# Mutating a helical minibinder against a Streptomyces crystallin-domain protein

The target was a beta/gamma crystallin domain-containing protein from an unclassified Streptomyces, and the sequence used may be just one domain of it.

Target sequence: MSGALMRGAGVAAVALLTTLATTLPAHAINRTDCGNRDDFLAVYTYDSHILCFANAGEVNVAIYQPMYIKTGNNVVRVRYRPGMNAPAIEAGVGKWSSYSFQQEWKLPLQPPHKLEWIKIH

Starting binder, 88 residues: NKKKLSKQEELRMFKIFDRMFKRFYYEAQRKLKKQGKKPLSVEEAQRIFRIMWKVLMEINAQPELSRRERIRLLSIAFSLMMLLILSA

Computed backbone of the complex, before any changes:
């Protein structure tokens, strides 16, 4: 029983294949350039930023004065605070839809404080 | 033939909408008070906001309109909403 069995080429190959199969992220939610595309999740802010996100996953963010989103080819959940000390609001939004962060509007009309979490399914 | 409204132009229209809705809201409250009527509740204002948001989405879906034409249509819609509120 010399080195052939002890060299375990099959064990090493299985470990490598198992590692590749079990540990490779397919994609993670990420910021991306919006370009001229409408299929990304797009977040629009009162200070005129347009932030685009791609790929399934979830991320904590700090996007201040969020105005609305357009979901593109994504099913989305968001969590936001209408005011600094207000309870957070979660909303689910289907594909090819828009959602105004003023939808749970409170008076007086102020820009919502912060979008704090995004999930793309 | 139709072009999509650019993201920047759409955002500009939403900013205009936000100012118009804020102006409309305070004017409605002032006029209701002057008539001795109950002010708009939060729930009523939220329903009006959702209606006017849908109007804006429809206006923005018409890329052949100029910015001036979109603003005019939105202004007309807010004026009609004001008339409905004050006549109720």
């Amino acid at each position: 029983m010399s080195g052939a069995l002890m060299r375990g080429a099959g064990v090493a190959a299985v470990a490598l294949l198992t590692t590749l199969a079990t540990t490779l992220p397919a994609h993670a939610i990420n910021r991306t350039d919006c370009g001229n595309r409408d299929d990304f999740l797009a977040v629009y802010t009162y200070d005129s930023h347009i932030l685009c996100f791609a790929n399934a996953g979830e991320v904590n963010v700090a996007i201040y004065q969020p105005m609305y989103i357009k979901t593109g080819n994504n099913v989305v959940r968001v969590r936001y605070r209408p005011g600094m000390n207000a309870p957070a609001i979660e909303a689910g939004v289907g594909k090819w839809s828009s959602y105004s962060f003023q939808q749970e509007w409170k008076l007086p009309l102020q820009p919502p404080h912060k979008l704090e979490w995004i999930k793309i399914h | 033939n139709k072009k999509k409204l650019s993201k920047q132009e759409e955002l500009r229209m939403f900013k205009i909408f936000d100012r118009m809705f804020k102006r409309f809201y305070y004017e409605a409250q002032r006029k209701l008070k002057k008539q001795g009527k109950k002010p708009l509740s939060v729930e009523e204002a939220q329903r009006i906001f959702r209606i006017m948001w849908k109007v804006l989405m429809e206006i923005n879906a018409q890329p052949e309109l100029s910015r001036r034409e979109r603003i005019r249509l939105l202004s007309i819609a807010f004026s009609l909403m004001m008339l409905l509120i004050l006549s109720a």

Every structure and binding outcome here was computed by a model, and none was measured in an assay.

The starting binder met the target mainly through helices 1 and 2. Near its N terminus, K4 and K7 formed salt bridges with target D38. Along helix 1, E10 paired with target K70, while L11 and F14 lay against strands bearing target Y44, I50, M67 and Y68. Farther on, binder F21 and K22 reached a target loop at L109. Helix 2 met the same loop around target Q102 to W105 and set its own W53 against target Y68 and S100.

Each mutant was built on, and compared with, the best design so far, called the incumbent.

## E10L and F14L

The predicted change in binding for E10L with F14L was a large decrease. In helix 1, E10 had formed a salt bridge with target K70, and F14 had rested on target Y68. The mutant could not be placed on the target with confidence, so its contacts are unknown. Leucine offers neither a negative charge nor an aromatic face, but either mutation could have been responsible. The starting design remained the incumbent.

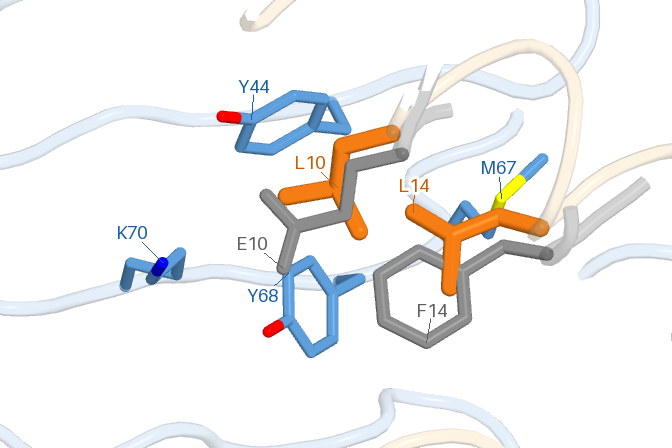
Binder E10L and F14L near target Y44, M67, Y68 and K70, with old side chains in gray, new ones in orange and target residues in blue. The close-ups each come from a single predicted structure, whose polar contacts are dashed; some don't hold up in repeat predictions, and the text doesn't count them.

## K7W

When introduced into the binder, K7W was predicted to impair binding severely. K7, in helix 1, had lain against target C34, Y44 and I50, hydrogen-bonded to the backbone of R37 and paired with D38. Lysine suits such a site because its hydrocarbon stem can pack while its charged tip reaches polar partners. Tryptophan lacks that tip, a plausible cause, though the model found no reliable pose to inspect. The mutation was dropped.

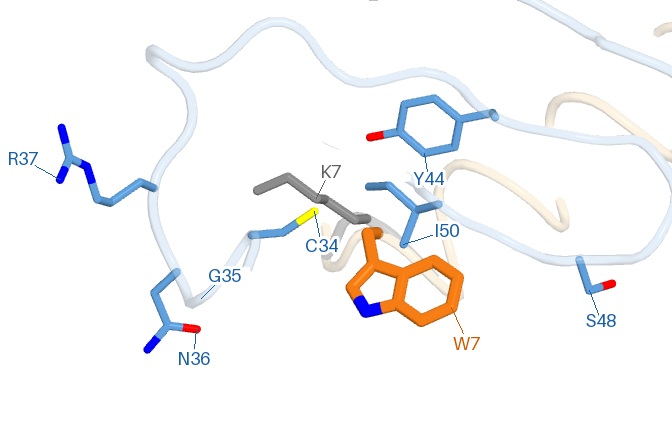
Binder K7W beside target C34, R37, Y44 and I50.

## M57D

M57D was evaluated next, and the prediction was strongly favorable. M57, in helix 2, had only grazed target S98. Aspartate hydrogen-bonded to that serine and formed a salt bridge with target K70. Binder E10 gave up its packing on K70 and engaged target Y68, while binder Q8 picked up target I50. The likely lesson was that this polar, positively charged patch suited a short acid better than a greasy chain. This mutant became the incumbent.

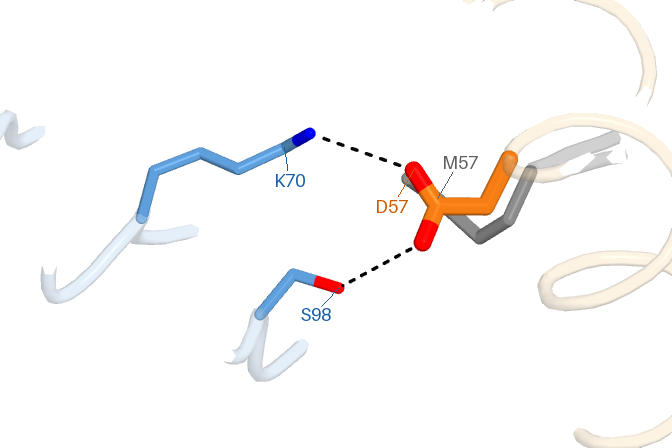
Binder M57D with target K70 and S98.

## Q8R and V42Q

With Q8R and V42Q, the design was likely a better binder than the incumbent, according to the model. In helix 1, R8 kept the glutamine's contact with target I50 and added a hydrogen bond to the backbone of target S48. In helix 2, V42 had hardly reached target W105, whereas Q42 lay against K106 and L107. Nearby binder contacts shifted from target W105 and L109 toward L107 and P108. Longer side chains may have helped at both sites, but their effects could not be separated. Both were carried forward.

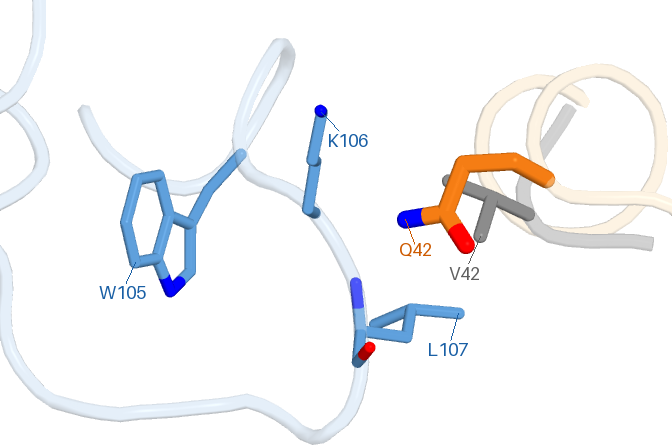
Binder V42Q beside target W105, K106 and L107.

## F21I and Y25H

Modeling suggested that, with F21I and Y25H, the binder lost affinity. Both positions lie in helix 1, facing a target loop. F21 had covered target L107 and L109, but isoleucine reached only L109. Histidine kept the tyrosine's contact with L107. Farther away, binder E10 lost its hydrogen bonds to target Y44 and Y68. Smaller side chains may have covered the leucines less well, though neither mutation was tested alone. The incumbent stayed.

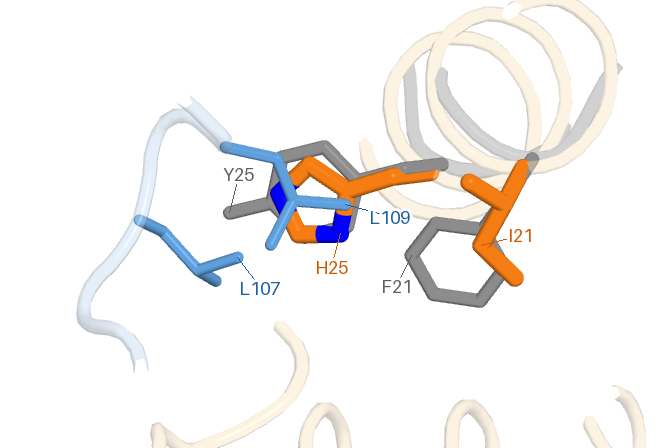
Binder F21I and Y25H against target L107 and L109.

## R8F and D18F

With R8F and D18F, predicted binding weakened sharply. In helix 1, F8 still touched target I50 but could not make the arginine's hydrogen bond to the S48 backbone. F18 lost the aspartate's hydrogen bond to target Y46, although it spread across Y46, Q102, Q110 and P111. Binder E10 again let go of target Y44 and Y68. The wider packing apparently did not repay the lost polar interactions, and the pair was discarded.

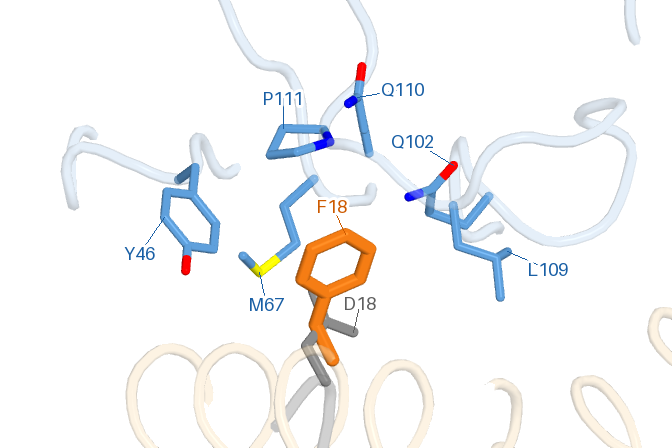
Binder D18F among target Y46, Q102, Q110 and P111.

## R8K and Y26F

For R8K with Y26F, the computed change in binding was a decrease. Both mutations were conservative changes in helix 1. K8 reproduced the arginine's contacts with target S48 and I50. Y26 had leaned on target P108, but F26, lacking the hydroxyl, made no lasting contact. Binder A45 also lost target L107, while binder K22 gained target L109. The visible losses clustered at that loop, yet a cost from R8K could not be excluded. Neither mutation was kept.

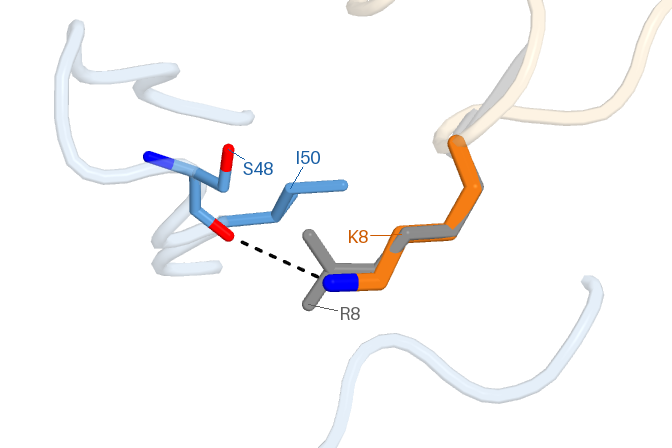
Binder R8K with target S48 and I50.

## K4Y and D57Y

Introduced together, K4Y and D57Y were predicted to impair binding greatly. K4, in the N-terminal loop, had paired with target D38, and D57 in helix 2 had engaged target K70 and S98. Neither tyrosine held a contact. The binder shifted on the target, with its K7 leaving target Y44 and its L11 leaving target M67. Removing both charged anchors probably let it slip, although each one's share was unknown. The incumbent was retained.

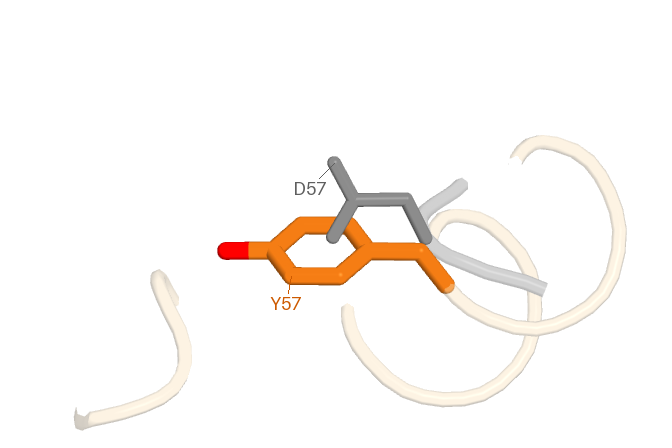
Binder D57Y, with the old binder laid onto the new pose and no target residue close enough to be drawn.

## F14A and A45N

The model's verdict on F14A with A45N was favorable. Despite losing its ring, position 14 in helix 1 still touched target Y68. In helix 2, A45 had contacted target L107, and N45 lay against W105 instead. Binder K22 gained target L109, while binder E10 lost target Y68 and binder Q42 lost target L107. These exchanges did not clearly explain the gain, but they showed that a large ring at position 14 was dispensable in this setting. Both mutations entered the incumbent.

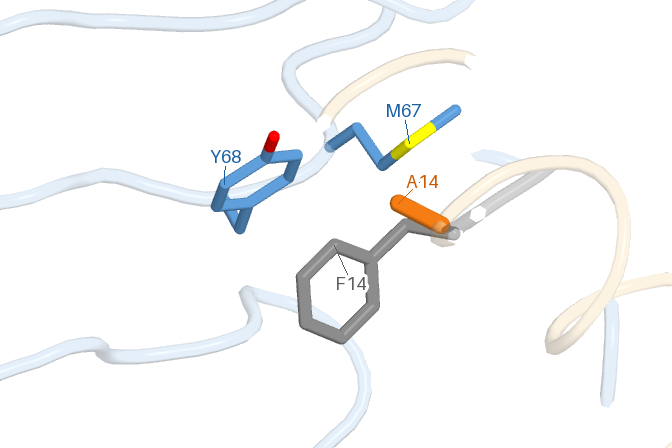
Binder F14A near target M67 and Y68.

## K7Y

K7Y gave what the model rated as likely a much poorer binder than the incumbent. Tyrosine kept the lysine's packing on target C34, Y44 and I50 and its hydrogen bond to the R37 backbone, and even reached A42 and C52. What disappeared was the salt bridge with target D38. As with tryptophan, extra bulk seemed no substitute for the positive charge. K7 was kept.

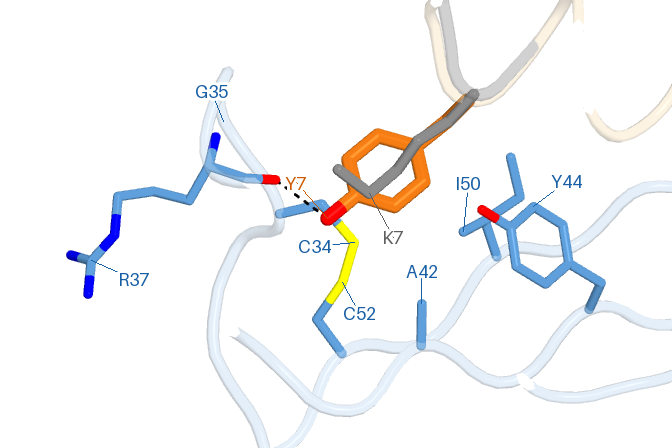
Binder K7Y among target C34, R37, A42, Y44, I50 and C52.

## K7D

Modeling suggested that K7D cost the binder much of its affinity. Aspartate hydrogen-bonded to target Y44 and touched I50, but lost the lysine's links to C34, R37 and D38. Binder R8 also left target I50, and binder E10 lost its hydrogen bond to target Y44. A negative charge near D38 may have been repelled. All the replacements tried here removed the positive charge, making that the simplest shared explanation. The incumbent was unchanged.

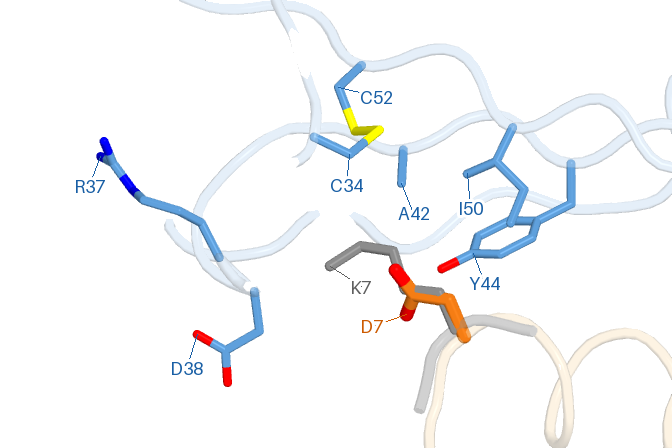
Binder K7D near target C34, R37, D38, Y44 and I50.

## A14L and R50K

With A14L and R50K, computed binding fell steeply. L14 added target M67 to the alanine's contact with Y68, but the backbone of binder L11 lost its hydrogen bond to Y68. In helix 2, K50 still touched target Q103 without the arginine's hydrogen bond to its backbone.

Leucine at position 14 had also appeared in the poorly rated E10L and F14L mutant. Its branched shape might fit badly, since size alone would not explain why phenylalanine had been accommodated. However, it was never tested alone. Both mutations were set aside.

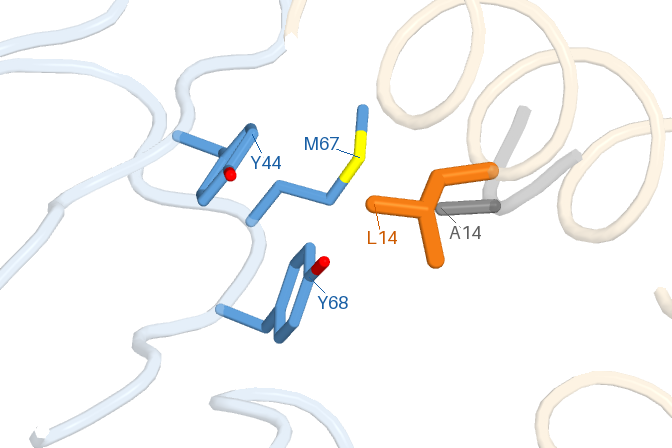
Binder A14L beside target Y44, M67 and Y68.

## K3R

For K3R, the model predicted essentially no change in binding. Neither lysine nor arginine at this N-terminal loop position held a contact with the target. Swapping one positive residue for another outside the interface presumably altered little, and the incumbent kept K3.

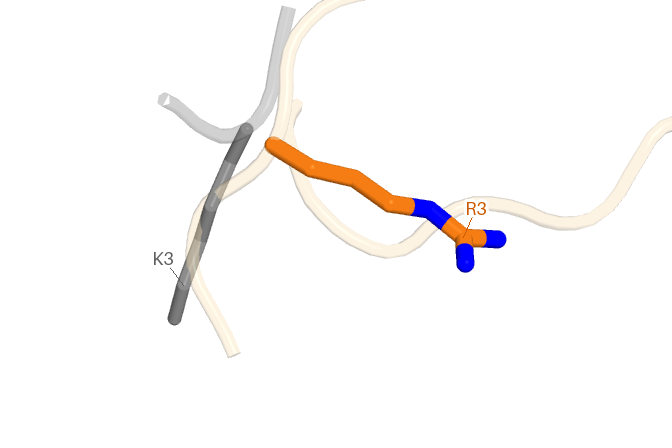
Binder K3R, with no target residue close enough to be drawn.

## F49L

Placed in the binder, F49L was expected to impair binding. F49, in helix 2, had spanned target S100, Q102 and Q103, whereas leucine reached only Q102. A flat ring can pack against polar residues as well as greasy ones, and its breadth probably mattered here. F49 stayed.

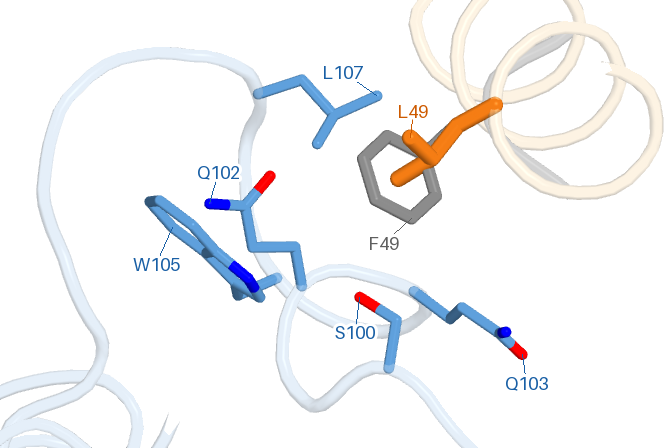
Binder F49L near target S100, Q102 and Q103.

## S79R

S79R was evaluated, and the prediction was neutral. Position 79 lies in helix 3, and neither serine nor arginine engaged the target steadily. The added length and charge apparently found no partner, so the mutation was not adopted.

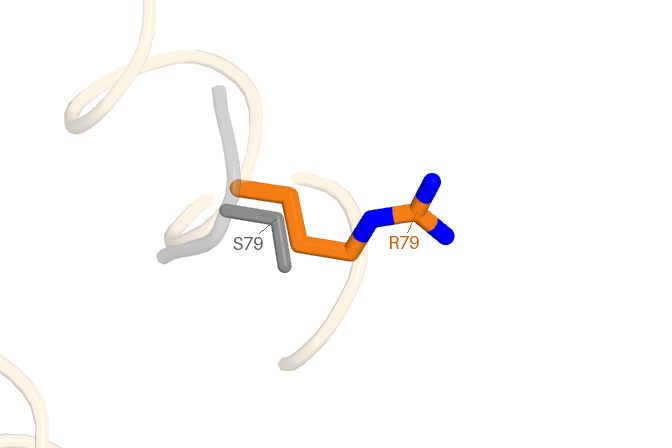
Binder S79R, with no target residue near enough to appear.

## K15F

The K15F mutant was modeled as likely on par with the incumbent. K15, in helix 1, had hydrogen-bonded to target S48 and rested on M67. Phenylalanine gave up the hydrogen bond, kept M67 and added target Y46. The new packing may have offset the polar loss, a trade that had not worked at position 7. The incumbent kept its lysine.

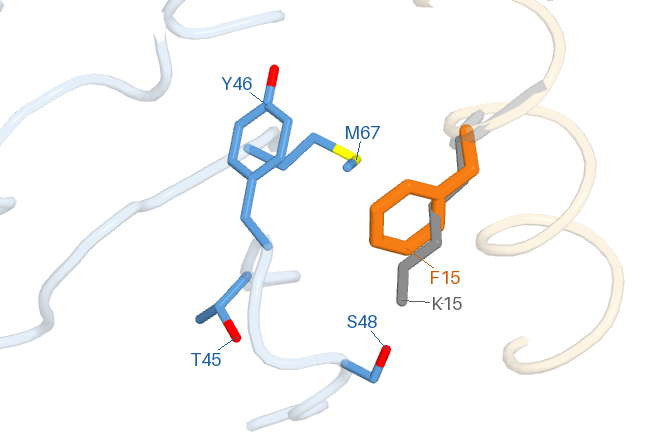
Binder K15F with target Y46, S48 and M67.

## W53F

Modeling suggested that the binder lost affinity upon W53F. In helix 2, W53 had packed against target Y68 and S100 and hydrogen-bonded to S98. Phenylalanine touched all of these but, lacking the indole NH, could not donate the hydrogen bond. The backbone of binder L11 also lost its bond to target Y68. Tryptophan probably suited the site by combining a broad ring with a donor, and it was retained.

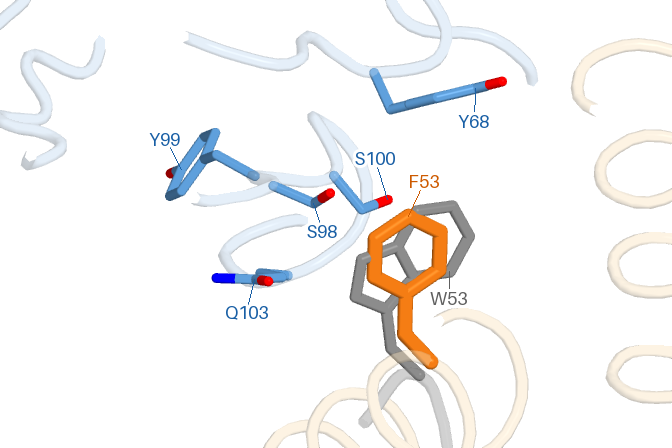
Binder W53F beside target Y68, S98 and S100.

## The final design

The best design carried Q8R, F14A, V42Q, A45N and M57D. It was predicted to bind far better than the starting design, with a confidently modeled interface.

Final sequence: NKKKLSKREELRMAKIFDRMFKRFYYEAQRKLKKQGKKPLSQEENQRIFRIMWKVLDEINAQPELSRRERIRLLSIAFSLMMLLILSA

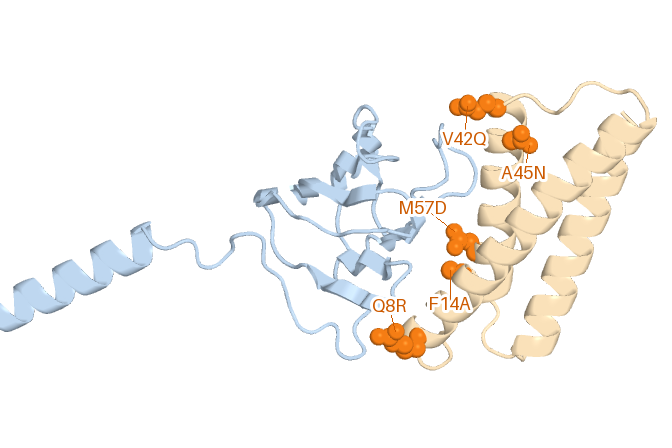
The whole final complex, with the target in pale blue, the binder in pale orange and side chains that differ from the start as orange spheres.

## What this target wants from a binder

The predictions favored a long, positively charged side chain at binder position 7, lying across target Y44 and I50 and ending at D38. They also favored aspartate at 57, which engaged target K70 and S98 when introduced, although those contacts were not evident in the final model. In helix 2, they preferred the broad ring of F49 over target S100 to Q103, and the ring and hydrogen-bond donor of W53 beside target Y68 and S98.

Other preferences rested on paired mutations and were less certain. They included binder K4 by target D38, R8 by the S48 backbone, E10 by K70, D18 by Y46 and R50 by the Q103 backbone. The models also leaned toward a small residue at binder position 14, amides at 42 and 45 near target W105, and aromatics at 21, 25 and 26 along the L107 to L109 loop. Binder L11 sat in a largely hydrophobic patch but was never varied, while positions 3, 15 and 79 tolerated the changes tried.

Above all, the predictions argued against trading salt bridges for bulk, placing an acid at position 7, or shrinking the rings at 49 and 53. Leucine at 14 also warranted caution. On this surface, touching more target residues seldom made up for a lost polar partner in the models.